# Minibinder mutations against a Pseudomonas DUF1344 protein

The site on this DUF1344 domain-containing protein from Pseudomonas posed a mixed chemical problem. Strands and loops crowded with aspartate and glutamate lay beside a helix rich in leucine and alanine. Carboxylates are costly to pull out of water, whereas nonpolar side chains favor burial, and one small binder had to accommodate both.

Target sequence: MKASATAWFAALALGLTAASAHADDLEGDIESIDKEAMSFVVDGKSFSTNEQTEYEDKLKSFGDLQQGMRVEVDYEETNGEMIATEIEIDD

Starting binder, a helical design of 93 residues: SRLMRRIDDAERFLERAERAGRLPDEEEAVERISKVQKRARYLGRLFPELKAKYQAVKEFMRQARRQIRAYPTVEAIPVYLLLIRLAKRAAAQ

Predicted starting complex, target first:
């Protein structure tokens, strides 16, 4: 188990090594929140969240997001969809 | 470079825990990871033509943090180190 687990963890890590030309980050104030879609808008851009989205600093979940809150958003873009990978309070 | 020094600091912290046979303090590990990610974010904005490189550094560090939180066991430390070393390799390219 442990030796095999180490090997497959390494394989997963290598699978994530692709430099994503679509990964980026931005900061700004949350302009709006759509609780049904679990999405929010910063700098005129709509970001979706999912179960892989990580919340840092004082944020624990999507429910902590509030309009007017200043955030830093890391995201990946795929087929025009921007998916937040990490969100933290900016400052 | 400051980015490389921050990655080295995170690596050494985890190596000390590995040598001691002890689980590294999560809060201290996460803080060191955060410092790497913040520096990489700054560099990716300063040098947009190298954005893909610095985003790869950030992603490897994020995955290391995820493993530290998901698998808090001494036996997983080599996996944390592998991910940090991949970040270091990305930063050097």
């Amino acid at each position: 188990m442990k030796a095999s687990a180490t090997a497959w963890f390494a394989a997963l890590a290598l699978g994530l090594t692709a430099a994503s030309a679509h990964a980026d980050d931005l900061e700004g104030d949350i302009e709006s929140i759509d609780k049904e879609a679990m999405s929010f808008v910063v700098d005129g851009k709509s970001f979706s969240t999912n179960e892989q989205t990580e919340y840092e600093d004082k944020l624990k979940s999507f429910g902590d997001l509030q309009q007017g809150m200043r955030v830093e958003v890391d995201y990946e873009e795929t087929n025009g969809e921007m998916i937040a990978t990490e969100i933290e309070i900016d400052d | 470079s400051r980015l490389m020094r921050r990655i080295d600091d995170a690596e050494r912290f985890l190596e000390r825990a590995e040598r001691a046979g002890r689980l590294p303090d999560e809060e201290e590990a996460v803080e060191r990871i955060s410092k790497v990610q913040k520096r990489a974010r700054y560099l990716g904005r300063l040098f947009p033509e190298l954005k893909a490189k610095y985003q790869a550094v950030k992603e490897f560090m994020r995955q290391a943090r995820r493993q530290i939180r998901a698998y808090p066991t001494v036996e997983a430390i080599p996996v944390y180190l592998l991910l940090i070393r991949l970040a270091k390799r990305a930063a050097a390219q």

Every structure and binding verdict here came from computation, not from experiment. In the starting model, the binder's second and third helices faced the acidic surface, while its Phe60 rested against Leu16 on the target's helix.

## Lysine in place of Arg62 and Glu75

This mutant showed greatly reduced predicted binding relative to the starting design. Arg62, on the binder's third helix, had lain against target Glu54 in a salt bridge, and Glu75, on the fourth, had touched target Lys2. The mutant could not be placed reliably on the target, so neither mutation could be singled out, and both were dropped.

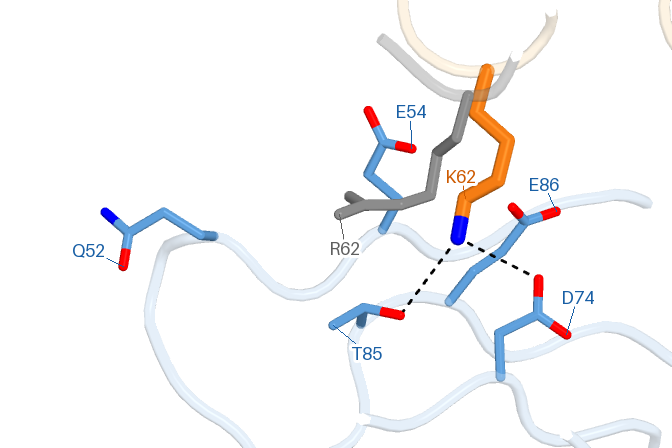
Lysine in place of Arg62, with the old side chain gray, the new one orange, and target Gln52, Glu54, Asp74, Thr85 and Glu86 blue. In every panel, a dashed line is a polar contact in that particular model; the text goes by what most predictions agree on, which may be fewer bonds.

## Arginine in place of Gln37

Arginine here was a predicted gain for binding. On the binder's second helix, glutamine had only grazed target Glu86. Arginine formed salt bridges with target Asp74 and Glu86, its length and positive charge apparently suiting these carboxylates. This mutant became the best design so far.

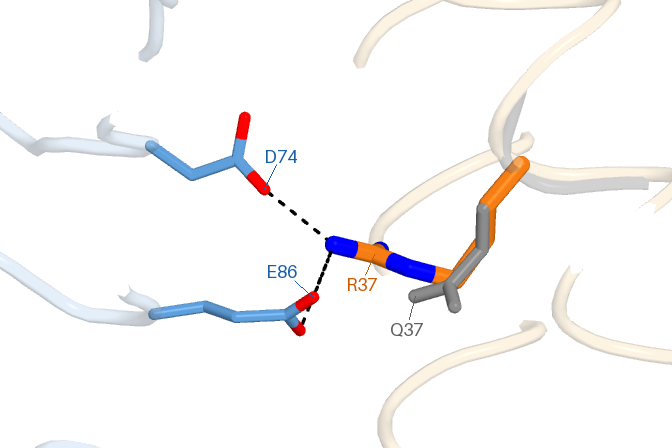
Arginine in place of Gln37, with target Asp74 and Glu86.

## Histidine in place of Lys58, tryptophan in place of Val79

The computed verdict on this pair was strongly destabilizing for binding. Lys58, on the binder's third helix, had paired with target Asp25 and Asp74, while Val79, on the fourth, had brushed target Trp8 and Ala11. No dependable complex emerged. A mostly neutral histidine may have forfeited the salt bridges, or the tryptophan may have been too bulky.

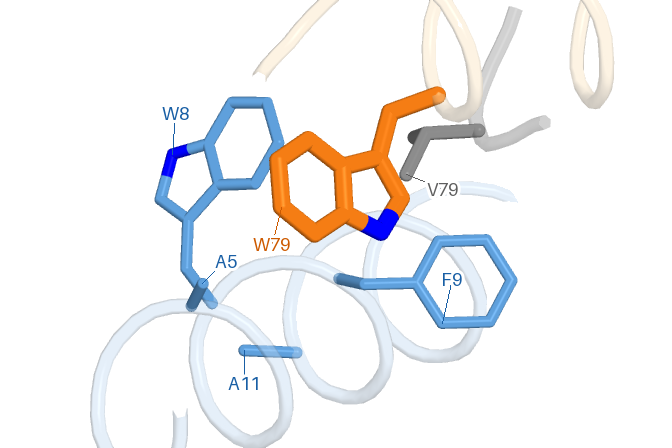
Tryptophan in place of Val79, with target Ala5, Trp8, Phe9 and Ala11.

## Histidine in place of Arg65 and Arg69

These histidines were predicted to make a much looser binder than the best design so far. On the binder's third helix, Arg65 had formed salt bridges with target Glu54, Glu56 and Glu86, and Arg69 with target Glu56. The mutant's placement was uncertain, but shorter, largely uncharged rings would plausibly serve those glutamates poorly.

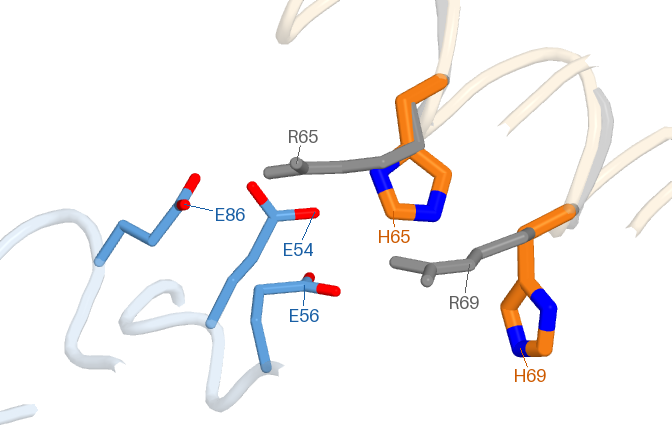
Histidine in place of Arg65 and Arg69, overlaid on the earlier design's pose, with target Glu54, Glu56 and Glu86.

## Leucine in place of Phe60

The leucine mutant showed essentially unchanged predicted binding. In the best design so far, this third-helix phenylalanine lay against target Gly15, which leucine scarcely reached. The ring's contact therefore seemed to contribute little in that arrangement. Phe60 was retained.

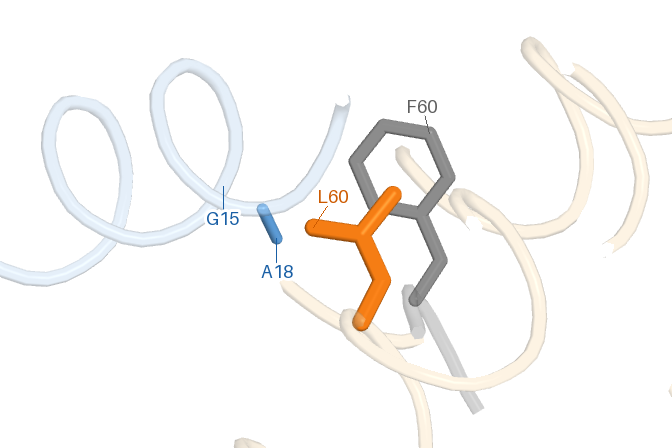
Leucine in place of Phe60, with target Gly15 and Ala18.

## Methionine in place of Arg45

Methionine here was a large predicted loss for binding. From the binder's second helix, arginine had formed salt bridges with target Asp25, Glu27 and Glu72, whereas methionine found no lasting partner. Binder Arg41 also exchanged target Glu88 for Asp25, and binder Arg66 lost its hydrogen bond to the backbone of target Gln52. A long side chain without a charge apparently could not hold this acidic cluster.

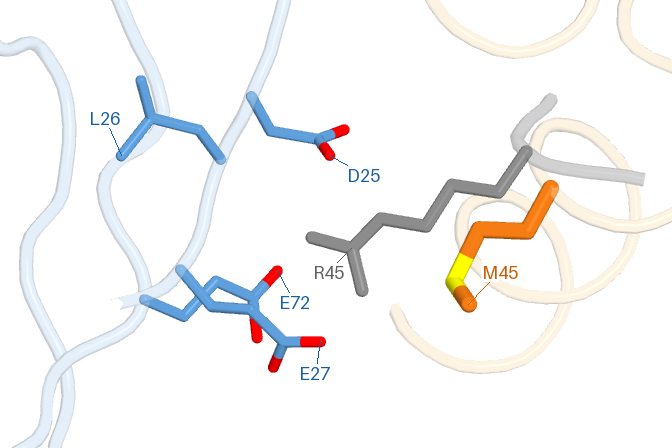
Methionine in place of Arg45, with target Asp25, Leu26, Glu27 and Glu72.

## Methionine in place of Lys51

This mutation was computed to be strongly destabilizing for binding. Lys51, on the binder's third helix, had both leaned on target Asp24 and formed a salt bridge with it. The mutant gave no trustworthy arrangement to inspect. Since methionine keeps much of lysine's shape, the missing charge was the likely cause.

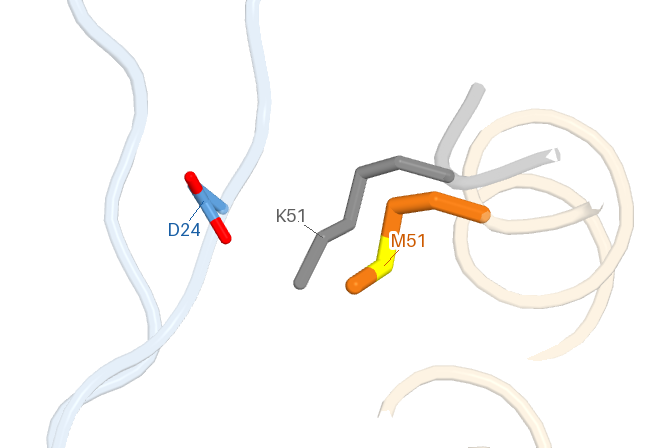
Methionine in place of Lys51, with target Asp24.

## Glutamine in place of Glu59

Glutamine left the binder, by prediction, neither tighter nor looser. Glu59, on the binder's third helix, had touched target Ala18 and sat near the like charge of target Glu76. The binder shifted, and glutamine settled against target Thr17. Binder Arg62 gained hydrogen bonds to the target backbone at Gln52 and Thr85, while binder Phe60 left target Gly15. Relieving the repulsion seemed insufficient by itself, and the mutation was not kept.

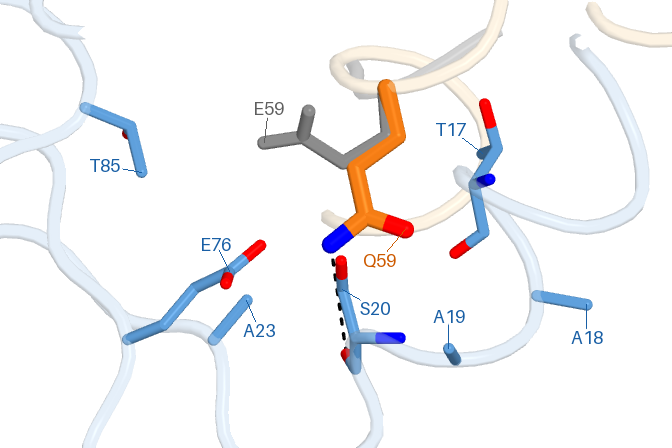
Glutamine in place of Glu59, with target residues including Thr17, Ala18 and Glu76.

## Leucine in place of Ala56 and Glu59

The double leucine mutant showed greatly improved predicted binding. On the binder's third helix, Ala56 had lacked a steady partner, but Leu56 nestled against target Leu16, Thr17 and Ser20. Binder Leu59 met target Leu16, Ala19 and Ser20, and the repulsion with target Glu76 was gone. The binder also shifted, bringing its Gln55 onto target Ser20 and moving its Phe60 from target Gly15 to Ala13 and Leu16.

Burial of nonpolar surface along the target's helix probably explained the gain, since merely neutralizing Glu59 had not helped. Neither leucine was tested alone, so the credit could not be divided. Both joined Arg37 in the best design so far.

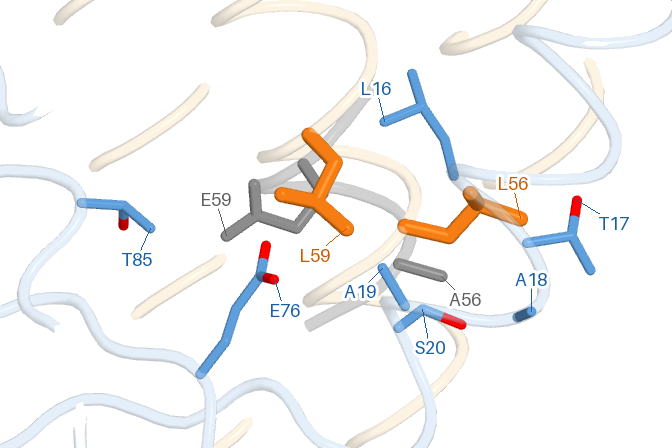
Leucine in place of Ala56 and Glu59, with target residues including Leu16, Thr17, Ala19, Ser20 and Glu76.

## Asparagine in place of Lys58, glutamate in place of Arg62

This pair was a large predicted loss for binding. Binder Lys58 had bridged target Asp25 and Asp74, while binder Arg62 had paired with target Glu54 and hydrogen-bonded to the target backbone at Gln52 and Thr85. No convincing complex remained. Removing one positive charge and reversing another probably weakened attraction and introduced repulsion.

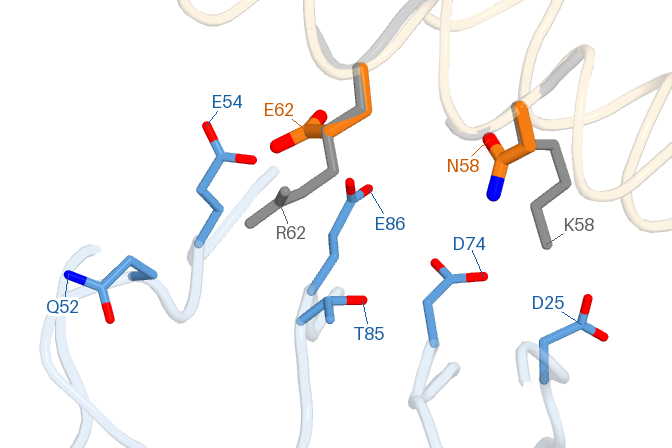
Asparagine in place of Lys58 and glutamate in place of Arg62, overlaid on the earlier design's pose, with target residues including Asp25, Glu54 and Asp74.

## Threonine in place of Gln55, leucine in place of Gln63

The modelled verdict on these third-helix mutations was strongly destabilizing for binding. Binder Gln55 had fitted against target Ser20, Ala23 and Asp24 and hydrogen-bonded to target Asp25, but threonine kept only Ser20. At binder position 63, leucine touched target Leu16 instead of Leu12.

Binder Lys51 and Phe60 also lost their packing against target Asp24 and Ala13, respectively, and binder Arg62 lost its hydrogen bond to the backbone of target Thr85. Threonine's shorter reach was a plausible cause, though the leucine may have contributed.

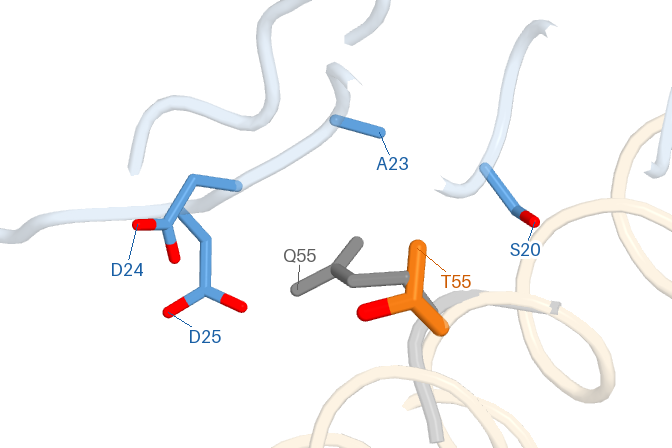
Threonine in place of Gln55, with target Ser20, Ala23, Asp24 and Asp25.

## Histidine in place of Arg41, tyrosine in place of Arg69

These mutations were expected to make a far looser binder than the best design so far. Arg41, on the binder's second helix, had formed salt bridges with target Glu72 and Glu88, and Arg69, on the third, with target Glu54 and Glu56. The mutant's position was unresolved, perhaps because neither aromatic ring could replace arginine's charge.

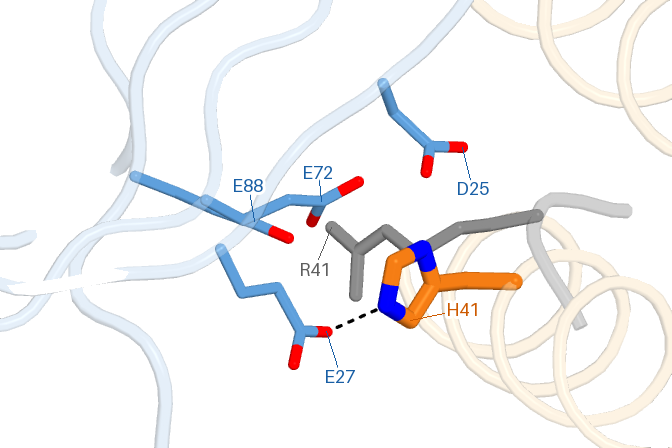
Histidine in place of Arg41, with target Asp25, Glu27, Glu72 and Glu88.

## Serine in place of Arg62, asparagine in place of Arg66

This mutant showed sharply reduced predicted binding. Both arginines, a turn apart on the binder's third helix, had paired with target Glu54 and hydrogen-bonded to the backbone of target Gln52. No reliable bound model resulted. Serine and asparagine can form hydrogen bonds, but presumably lacked the reach and charge that suited this loop.

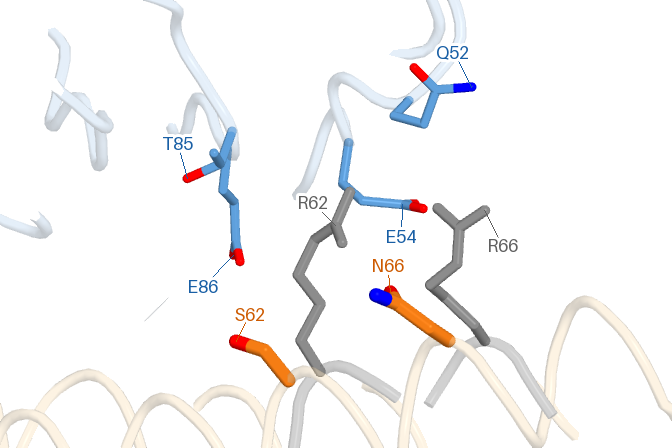
Serine in place of Arg62 and asparagine in place of Arg66, with target Gln52, Glu54, Thr85 and Glu86.

## Alanine in place of Gln63

Alanine here was predicted to be about binding-neutral. Binder Gln63 had rested on target Leu12, whereas alanine only skimmed target Leu16. The glutamine's packing thus appeared dispensable, although the mutation brought no clear benefit and was not carried forward.

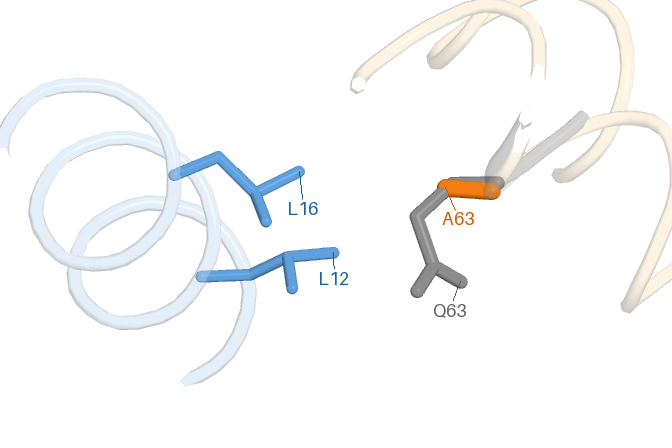
Alanine in place of Gln63, with target Leu12 and Leu16.

## Glutamate in place of Arg65

This charge reversal was computed to be severely destabilizing for binding. Binder Arg65 had formed salt bridges with target Glu54, Glu56 and Glu86. The mutant could not be positioned with confidence, consistent with repulsion of a new carboxylate by those acids.

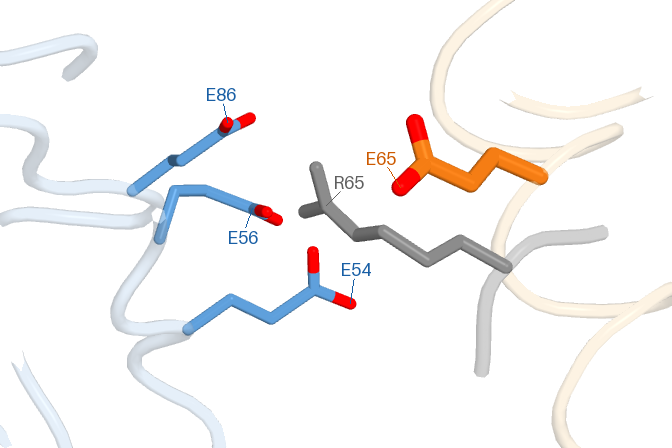
Glutamate in place of Arg65, with target Glu54, Glu56 and Glu86.

## Aspartate in place of Arg37

Aspartate was predicted to make the binder much looser than the best design so far. Binder Arg37 had linked target Asp74 and Glu86, and the mutant yielded no credible complex. Arginine had outperformed neutral glutamine here and now far outperformed aspartate, suggesting that this position favored a long, positive side chain.

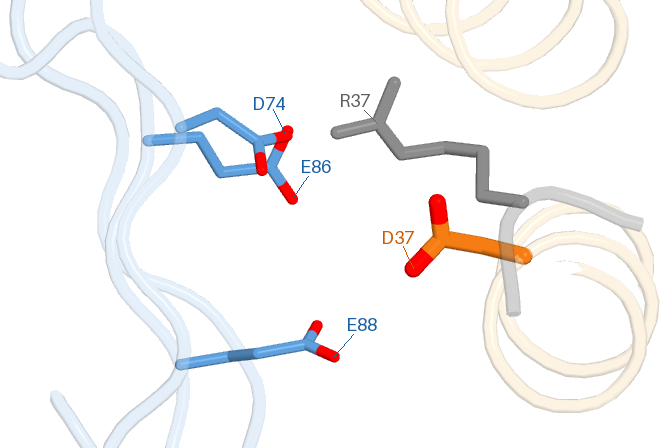
Aspartate in place of Arg37, with target Asp74, Glu86 and Glu88.

## The resulting design

The best design overall carried arginine in place of Gln37 and leucine in place of both Ala56 and Glu59. Its interface was modelled confidently, and its predicted binding was far better than that of the starting design.

Final sequence: SRLMRRIDDAERFLERAERAGRLPDEEEAVERISKVRKRARYLGRLFPELKAKYQLVKLFMRQARRQIRAYPTVEAIPVYLLLIRLAKRAAAQ

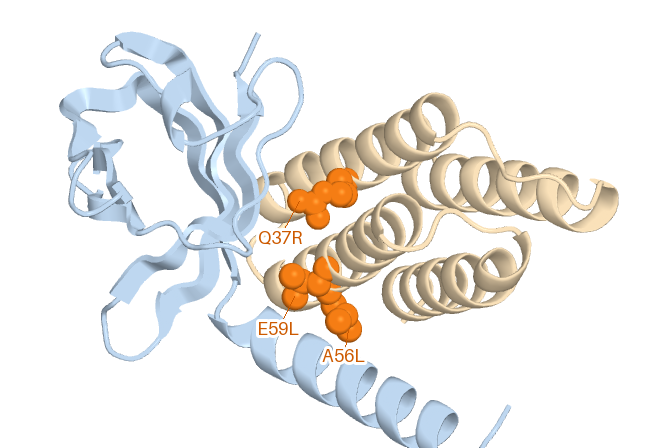
The whole final complex, with the target pale blue, the binder pale orange, and binder Arg37, Leu56 and Leu59 as orange spheres.

## What this target wants from a binder

The predictions favored long, positive side chains across the acidic strands and loops: Arg37, Arg41 and Arg45 on the binder's second helix, and Lys51, Lys58, Arg62, Arg65, Arg66 and Arg69 on its third. Single mutations supported this at positions 37, 45, 51 and 65. The evidence for the others, and for the hydrogen-bonding Gln55, came from contacts and paired mutations.

Against the target's helix, the predictions favored nonpolar bulk, supplied by binder Leu56 and Leu59 together. Binder Phe60 and Gln63 extended that patch, though each tolerated a smaller residue when tested, and binder Val79 and Leu82 covered target Phe9.

The changes to avoid, by these predictions, were acidic residues facing the carboxylate clusters and the replacement of salt-bridging arginines or lysines with histidine or other neutral side chains. Added positive charge was no guarantee either, since lysines at binder positions 62 and 75 together fared badly. The favored design placed its charges within reach of specific carboxylates and its leucines against the neighboring helix.